The target is the bacterial flagellar assembly factor FliW: MKFVNQLIGEIEVSNEKVIDFPHGIIGFENHKKFAIVNNTNYKPFCWLISLDQNDFAIPVVNPFLLIREYHKQFPRELMEELKENESNYEVLCVVNPKGSNGSVTLNLKGPILIDYIKQEGRQIILTAEILSVSYPLN

The starting antibody Fv, with heavy (HC) and light (LC) chains each numbered sequentially: VH: EVQLLESGGGLVQPGGSLRLTCATSGFTFNQISISWVRQAPGKGLEWVSSYRGRNGDIYYADSVKGRFTISRDNSKSTLSLHMNSLRAEDSALYFCAKDEMTLLFGKVISSWGQGTLVTVSS VL: DIQMTQSPSTLSASVGDRVTITCRASQSIFLDLAWYQQKPGKAPKLLIYTADELQSGVPSRFSGSGSGTEFTLTISSLQPDDFATYYCQHGGWPPPTFGQGTKVEIK

Predicted structure:
Amino acid sequence: MKFVNQLIGEIEVSNEKVIDFPHGIIGFENHKKFAIVNNTNYKPFCWLISLDQNDFAIPVVNPFLLIREYHKQFPRELMEELKENESNYEVLCVVNPKGSNGSVTLNLKGPILIDYIKQEGRQIILTAEILSVSYPLN
Amino acid sequence: EVQLLESGGGLVQPGGSLRLTCATSGFTFNQISISWVRQAPGKGLEWVSSYRGRNGDIYYADSVKGRFTISRDNSKSTLSLHMNSLRAEDSALYFCAKDEMTLLFGKVISSWGQGTLVTVSS
Amino acid sequence: DIQMTQSPSTLSASVGDRVTITCRASQSIFLDLAWYQQKPGKAPKLLIYTADELQSGVPSRFSGSGSGTEFTLTISSLQPDDFATYYCQHGGWPPPTFGQGTKVEIK
């Protein structure tokens, strides 16, 4: 189907591209259905576009491309499952373009796990004290 | 355990067409990403095309866009590269390769076939 | 598009030498860089991913470093098996680009 987002424009969303968030994302709980759209102008960032409302999109990024050894902050059993089935999953962190001092920040404490087999997303809360919900990218 | 085998290379005249086939085994075909990478004799590696298994997106290098297309046959675990309007500069060894569209490590090419030779001679 | 430039194009070295190969990206690619080894008549082999992570089965004499626009592959003590051509690759979004290659030859 075709979907028009006010921020991104017209996108074509097949049923296979719909990702359900049954428990939502903290801070955005009224959005349950999303699609991932690549942002060719701001690599390596992508858009997580709400399909519930046409005026909402969240910038996201694969944190393993930005933060050295971030994978070590995940539970070992979860990381082994992800490694064994790499094509089935994606890990994304929410980007905040309007950080407290005008800088772009990254939520390292609450990564999003996408399961492409189930077409579901969920937020994982990591417990390591060194992780920030507002990690500066500048 | 992961295996990729290219076939369909050969000699063709300029303007001709070929179909390359990548047969895969040792992994779940319908969720993986596959790239075509070519290497002209004595030259470096050049990315040609990719199929992203997660969402079915297809990408082409500018040098082949409009001339090459990808198709997939899930029942046979094969990916095909349909090459039309072939030019001398398309002569190369063509590899198919499993790229890891992974959560952990970005897009890397973890497993390569041995290649199939395409020669476009005038 | 992101251009990947390797230096040097060719490098002559002896067994036991420390070898360093540099890769420069035309814009920041953060950590999204891989290194491959290719021997004549063979398919490339992945050595390093995400700039500094060693692929399983790769000898520890290989290491990677760098981030952003400047990256280095180092072979701490060159072995006979290491005479080959090495490629860096930007693996990000959109699809990847390769450096032009660095041929490591026996001196």
């Amino acid at each position: 189907m075709k979907f028009v987002n006010q921020l991104i424009g017209e996108i074509e969303v097949s049923n296979e591209k719909v990702i359900d968030f049954p428990h939502g994302i903290i801070g955005f709980e009224n959005h349950k259905k999303f699609a991932i759209v690549n942002n060719t102008n701001y690599k390596p960032f992508c858009w997580l576009i709400s399909l519930d409302q046409n005026d909402f999109a969240i910038p996201v990024v694969n944190p393993f491309l930005l933060i050295r050894e971030y994978h070590k902050q995940f539970p070992r059993e979860l990381m082994e499952e992800l490694k064994e089935n790499e094509s089935n999953y994606e890990v994304l962190c929410v980007v905040n373009p309007k950080g407290s001092n005008g800088s772009v920040t990254l939520n390292l404490k609450g990564p999003i796990l996408i399961d492409y087999i189930k077409q579901e997303g969920r937020q994982i809360i990591l417990t390591a004290e060194i992780l920030s919900v507002s990690y500066p990218l500048n | 355990e992961v295996q990729l085998l290219e076939s369909g290379g050969g000699l063709v005249q300029p303007g001709g067409s070929l179909r390359l086939t990548c047969a895969t085994s040792g992994f779940t075909f319908n969720q993986i990403s596959i790239s075509w990478v070519r290497q002209a004799p004595g030259k470096g590696l050049e990315w040609v095309s990719s199929y992203r298994g997660r969402n079915g997106d297809i990408y082409y290098a500018d040098s082949v866009k409009g001339r090459f297309t990808i198709s997939r046959d899930n029942s046979k675990s094969t990916l095909s590269l349909h090459m039309n309007s072939l030019r001398a500069e398309d002569s190369a060894l063509y590899f198919c390769a499993k790229d890891e569209m992974t959560l952990l490590f970005g897009k890397v090419i973890s497993s390569w076939g041995q290649g199939t030779l395409v020669t476009v001679s005038s | 598009d992101i251009q990947m430039t390797q230096s040097p194009s060719t490098l002559s070295a002896s067994v036991g030498d420390r070898v360093t190969i540099t890769c420069r990206a035309s814009q920041s690619i953060f950590l999204d860089l891989a290194w491959y080894q290719q021997k004549p008549g063979k398919a490339p082999k992945l050595l390093i991913y995400t700039a500094d992570e060693l692929q399983s089965g790769v000898p520890s004499r290989f290491s990677g470093s760098g981030s952003g626009t400047e990256f280095t592959l180092t072979i701490s003590s060159l072995q006979p098996d290491d005479f080959a051509t090495y490629y860096c690759q930007h693996g990000g979004w959109p699809p990847p680009t390769f450096g032009q290659g660095t041929k490591v030859e026996i001196k």

All structures and binding effects here are computed predictions, not measurements.

We begin with HC M101S + LC L31E + LC W93Y. HC M101 only grazes FliW, and LC W93 rests on its N38. LC L31 lies against target L65, L66 and R68, with a backbone hydrogen bond to L65. Predicted affinity decreases sharply. No reliable pose emerges to tell us why, and the starting design remains our template, the best so far.

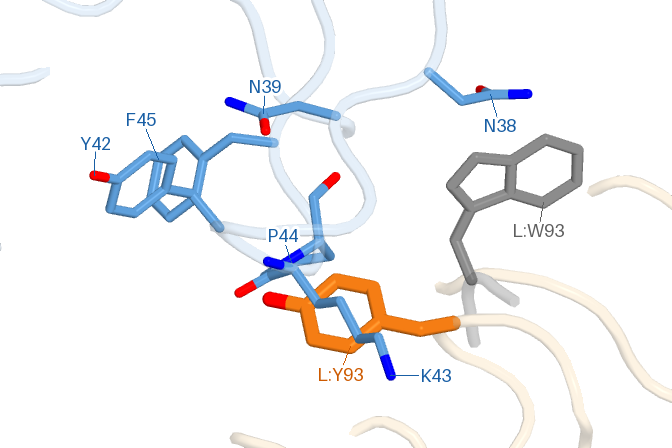
LC W93Y overlaid on the earlier pose near target N38 and P44, with the old side chain gray, the new orange and target residues blue. These views use one predicted model apiece and draw its polar contacts as dashes; the text goes by what most predictions agree on, which may be fewer bonds.

Next comes HC L103I + LC L31E + LC W93F, changing the same light-chain contacts along with a leucine nestled among target F64, L82, Y89, E90 and V91. The predicted effect is strongly negative, again without a dependable pose. We might suspect the shared LC L31E, but both candidates also remove the tryptophan.

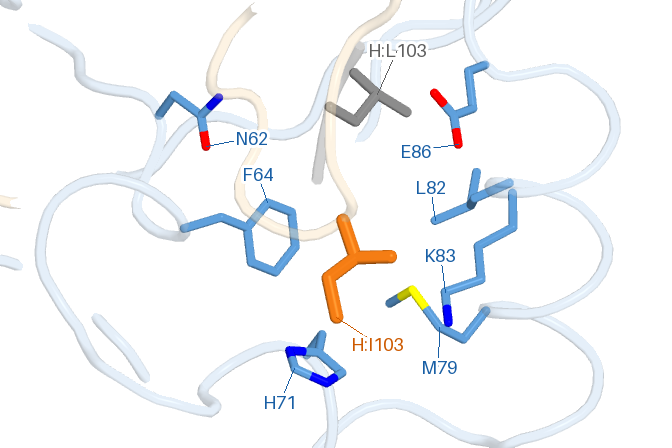
HC L103I overlaid on the earlier pose, near target F64 and L82.

Now consider HC G53Q + HC G56K, where neither glycine has a lasting target contact. Predicted affinity increases, and this becomes the template. HC K56 reaches target E16, HC Q53 brushes target S87, Y116 and I117, and HC N55 gains a hydrogen bond to FliW's I36 backbone. Lysine near an acid plausibly helps, though the edits are not separated.

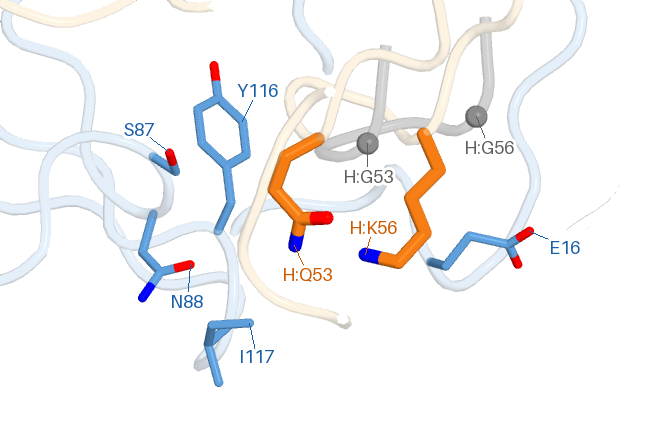
HC G53Q + HC G56K with target E16, S87, Y116 and I117.

Take LC L31S + LC D32N + LC E53D + LC W93F. On FliW, the leucine covers L65, L66 and R68, the aspartate meets L65, the glutamate skims H71, and the tryptophan spans N38, K43, P44 and C46. The predicted effect is negative. The pose shifts, with LC N32 hydrogen-bonding to the target's L65 backbone and LC D53 pairing with its R68. LC S31 keeps only R68, so lost hydrophobic contact may outweigh those polar gains.

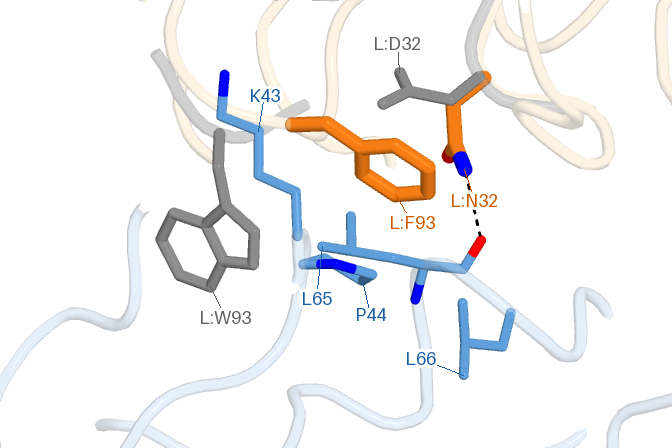
LC W93F + LC D32N near target P44, L65 and L66, with the old binder overlaid on the new pose.

In HC D57Y + LC F30L, the original aspartate forms a salt bridge with target K17, and the phenylalanine sits on target P44, F45 and L66. Predicted affinity decreases greatly. In a shifted pose, HC Y57 merely leans on K17, while LC L30 trades target F45 for L65. Losing the charge pair, the aromatic ring or both could explain it.

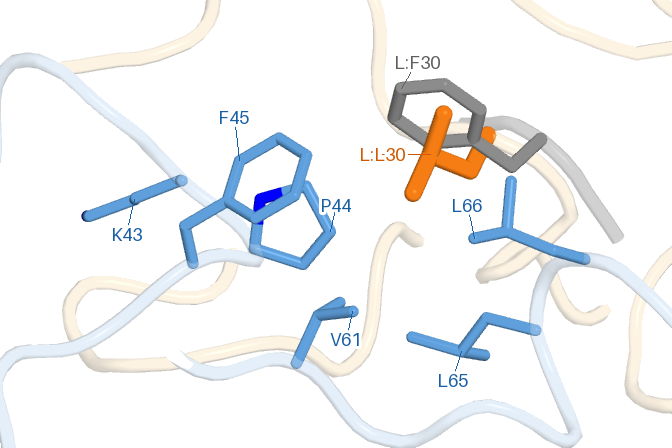
LC F30L beside target P44, F45, L65 and L66.

What about HC R54W + HC K98Y + LC F30V? HC R54 pairs with target E90 and touches Y116, HC K98 grazes target S87, and LC F30 sits as before. The predicted effect is heavily negative. Without a trustworthy pose, we cannot trace the cause.

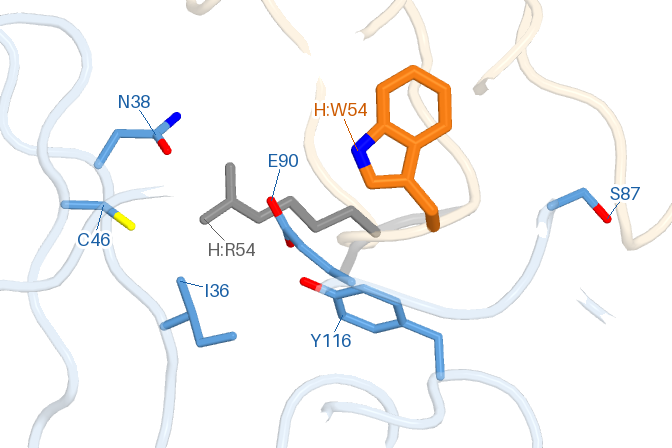
HC R54W near target E90 and Y116.

HC Q53R + HC T102V changes two glancing contacts, the glutamine's with target S87, Y116 and I117 and the threonine's with target N62 and E90. Here predicted affinity decreases. HC R53 gains a hydrogen bond to FliW's S87 backbone and HC V102 brushes its E86, so the contacts leave the loss unexplained.

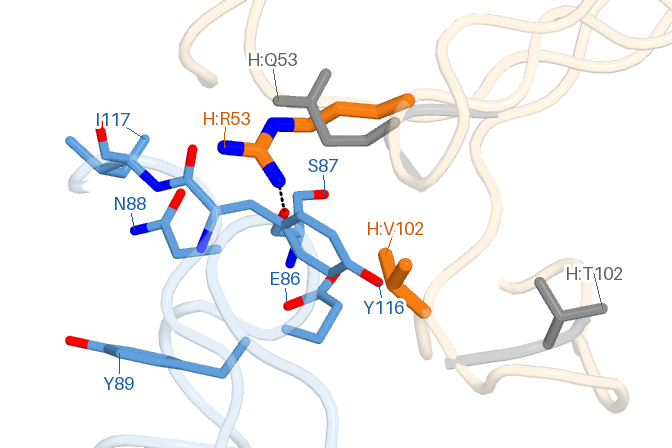
HC Q53R + HC T102V near target E86 and S87.

We move to HC N55R + HC L103V + LC W93F. On FliW, the asparagine touches K17 and the I36 backbone, the leucine now meets S87, and the tryptophan covers N38, K43, P44 and C46. The predicted effect is positive, and all three edits enter the template. HC R55 lies along target I36 and Y116, hydrogen-bonds to N38 and Y116, and takes over the E90 salt bridge from HC R54. The HC V103 backbone bonds to target N62, and LC F93 meets target N38, N39 and K43. The arginine's long reach is an attractive explanation, but nothing isolates it.

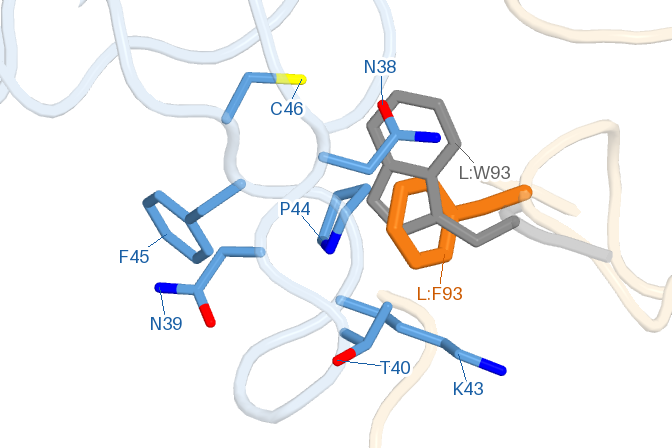
LC W93F with target N38, N39 and K43.

Here is a single edit, HC G106P, at a glycine that skims target N62 and L65. Predicted affinity increases, so the proline joins the template. It only brushes N62, while nearby HC L104 moves from target M79 to H71. Proline restricts the backbone, so the benefit may come from shaping the loop.

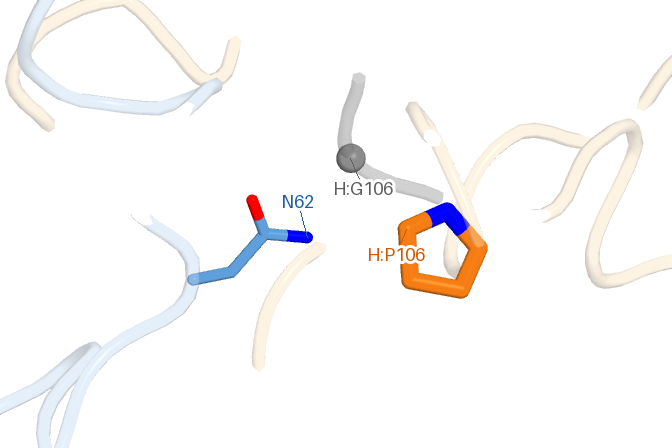
HC G106P near target N62, with the old binder overlaid on the new pose.

HC L104R replaces that nearby leucine, which rests on target F64 and H71. The predicted effect is negative. The arginine keeps both contacts and adds a hydrogen bond to H71, while HC R54 rearranges. Probably a charge is costly against the nonpolar face of F64.

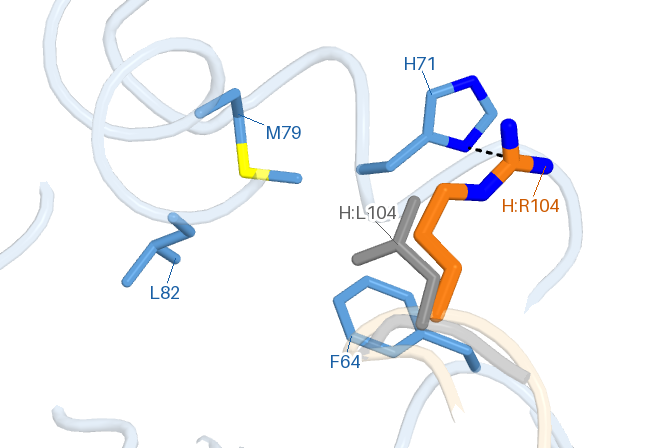
HC L104R among target F64, H71, M79 and L82.

Our next candidate is HC D57Q + HC P106I + LC L31D. On FliW, the aspartate pairs with K17, the proline grazes N62, and the leucine covers L65, L66 and R68. We see a large decrease in predicted affinity. LC D31 pairs with R68 but leaves the target leucines, HC Q57 loses the salt bridge, and HC I106 reaches L65. The new contacts apparently cannot repay those losses.

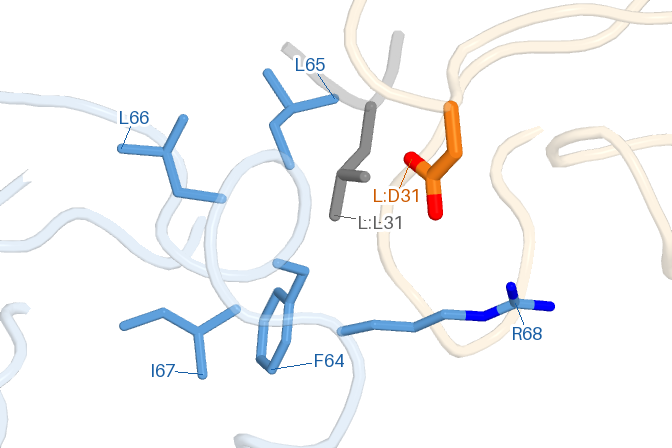
LC L31D beside target L65, L66 and R68.

Then we have HC Q31N + HC R55H + HC V103H + LC F30L. On the target, the glutamine hydrogen-bonds to S87, the arginine holds its network around E90, the valine now touches L82, E86 and Y89, and the phenylalanine covers P44, F45 and L66. The predicted effect is strongly negative. Every edited site loses contacts: HC H55, for example, retains only I36, and HC H103 only E86. The damage may be cumulative.

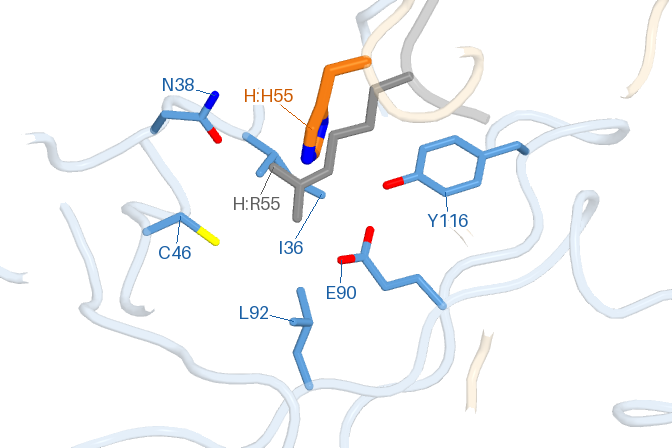
HC R55H near target I36, N38, E90 and Y116.

Consider HC Q31K + HC K56N + HC V103I + HC K107E. The glutamine and valine sit as just described, HC K56 touches target E16, and HC K107 has no stable partner. Predicted affinity decreases. On FliW, HC I103 adds V91 and a backbone bond to E86, HC K31 loses the S87 hydrogen bond, and HC N56 leaves E16 for K17. Less positive charge near these target acids may hurt, although HC E107 stays out of contact.

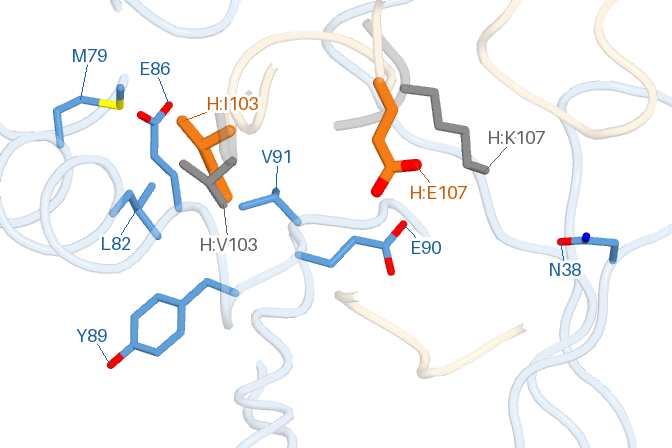
HC V103I + HC K107E with target L82, E86, Y89 and V91.

With HC I32H + HC K56R + LC L31E, we change an isoleucine without lasting contacts, the lysine on target E16, and the leucine on target L65, L66 and R68. Predicted affinity decreases steeply. HC H32 stays unengaged, HC R56 bonds to FliW's Y116 backbone, and LC E31 swaps its packing for a salt bridge with R68. Every candidate with an acid there has fared badly, suggesting a mismatch, though always alongside other edits.

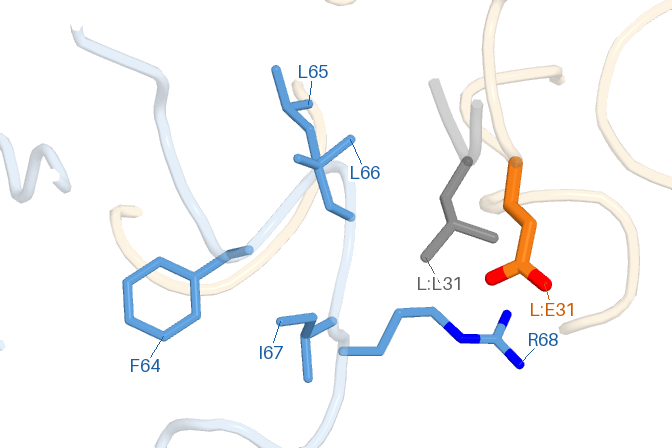
LC L31E beside target L65, L66 and R68.

Now take HC M101A + LC F30Y + LC D32N + LC G92F. On FliW, the methionine grazes E86, the phenylalanine covers P44, F45 and L66, the aspartate meets L65, and the glycine has no regular partner. The predicted effect is positive, and all four edits are kept. LC F92 covers target P44, L65 and L66, LC Y30 retains L66, and HC A101 still grazes E86. LC N32 hydrogen-bonds to the L65 backbone as LC L31 lets go. Better coverage of this hydrophobic patch is a likely reason, but the credit belongs to the group.

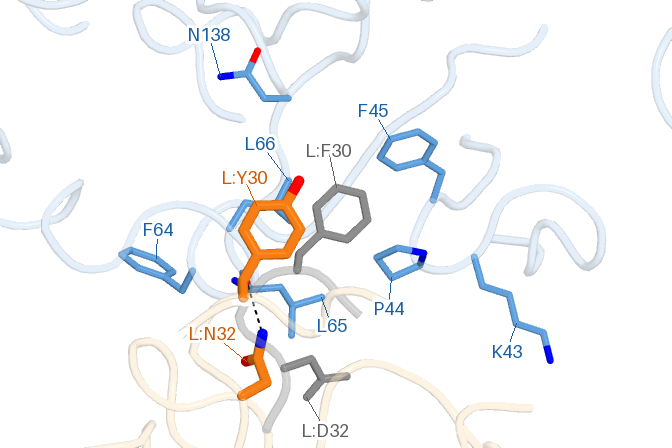
LC F30Y + LC D32N near target P44, L65 and L66.

That candidate is the overall best, with a large increase in predicted affinity over the start. It carries HC G53Q + N55R + G56K + M101A + L103V + G106P and LC F30Y + D32N + G92F + W93F.

Its sequence is: VH: EVQLLESGGGLVQPGGSLRLTCATSGFTFNQISISWVRQAPGKGLEWVSSYRQRRKDIYYADSVKGRFTISRDNSKSTLSLHMNSLRAEDSALYFCAKDEATVLFPKVISSWGQGTLVTVSS VL: DIQMTQSPSTLSASVGDRVTITCRASQSIYLNLAWYQQKPGKAPKLLIYTADELQSGVPSRFSGSGSGTEFTLTISSLQPDDFATYYCQHGFFPPPTFGQGTKVEIK

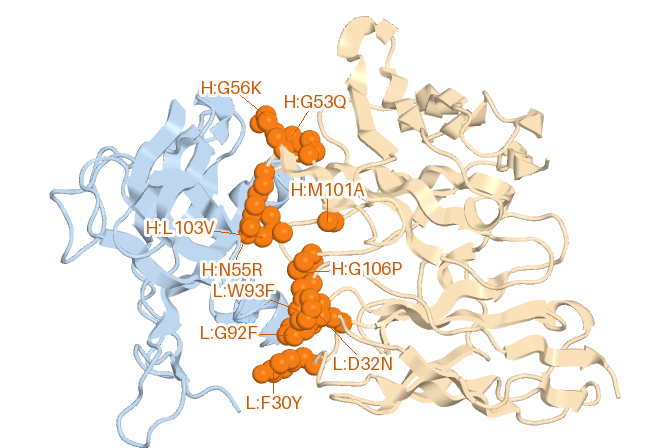
The final complex, with FliW pale blue, the binder pale orange and side chains changed from the start as orange spheres.

So what does FliW want from a binder? Remembering that most edits come in groups, the predictions favor complementary charges in the second heavy-chain loop: arginine at HC 55 for target E90, lysine at HC 56 beside target E16, and aspartate at HC 57 for target K17, with HC R54 bonding to FliW's Y89 backbone. In the third loop they favor nonpolar residues: valine at HC 103 on target L82 and Y89, leucine at HC 104 on target F64 and H71, and proline at HC 106.

On the light chain, they favor aromatics at LC 30, 92 and 93 over FliW's P44, L65 and L66 patch, asparagine at LC 32 for its L65 backbone, and LC L31 and LC D52 beside its R68. They argue against an acid at LC 31, a smaller aliphatic residue at LC 30, arginine at HC 104, and giving up the charge at HC 55 or 57.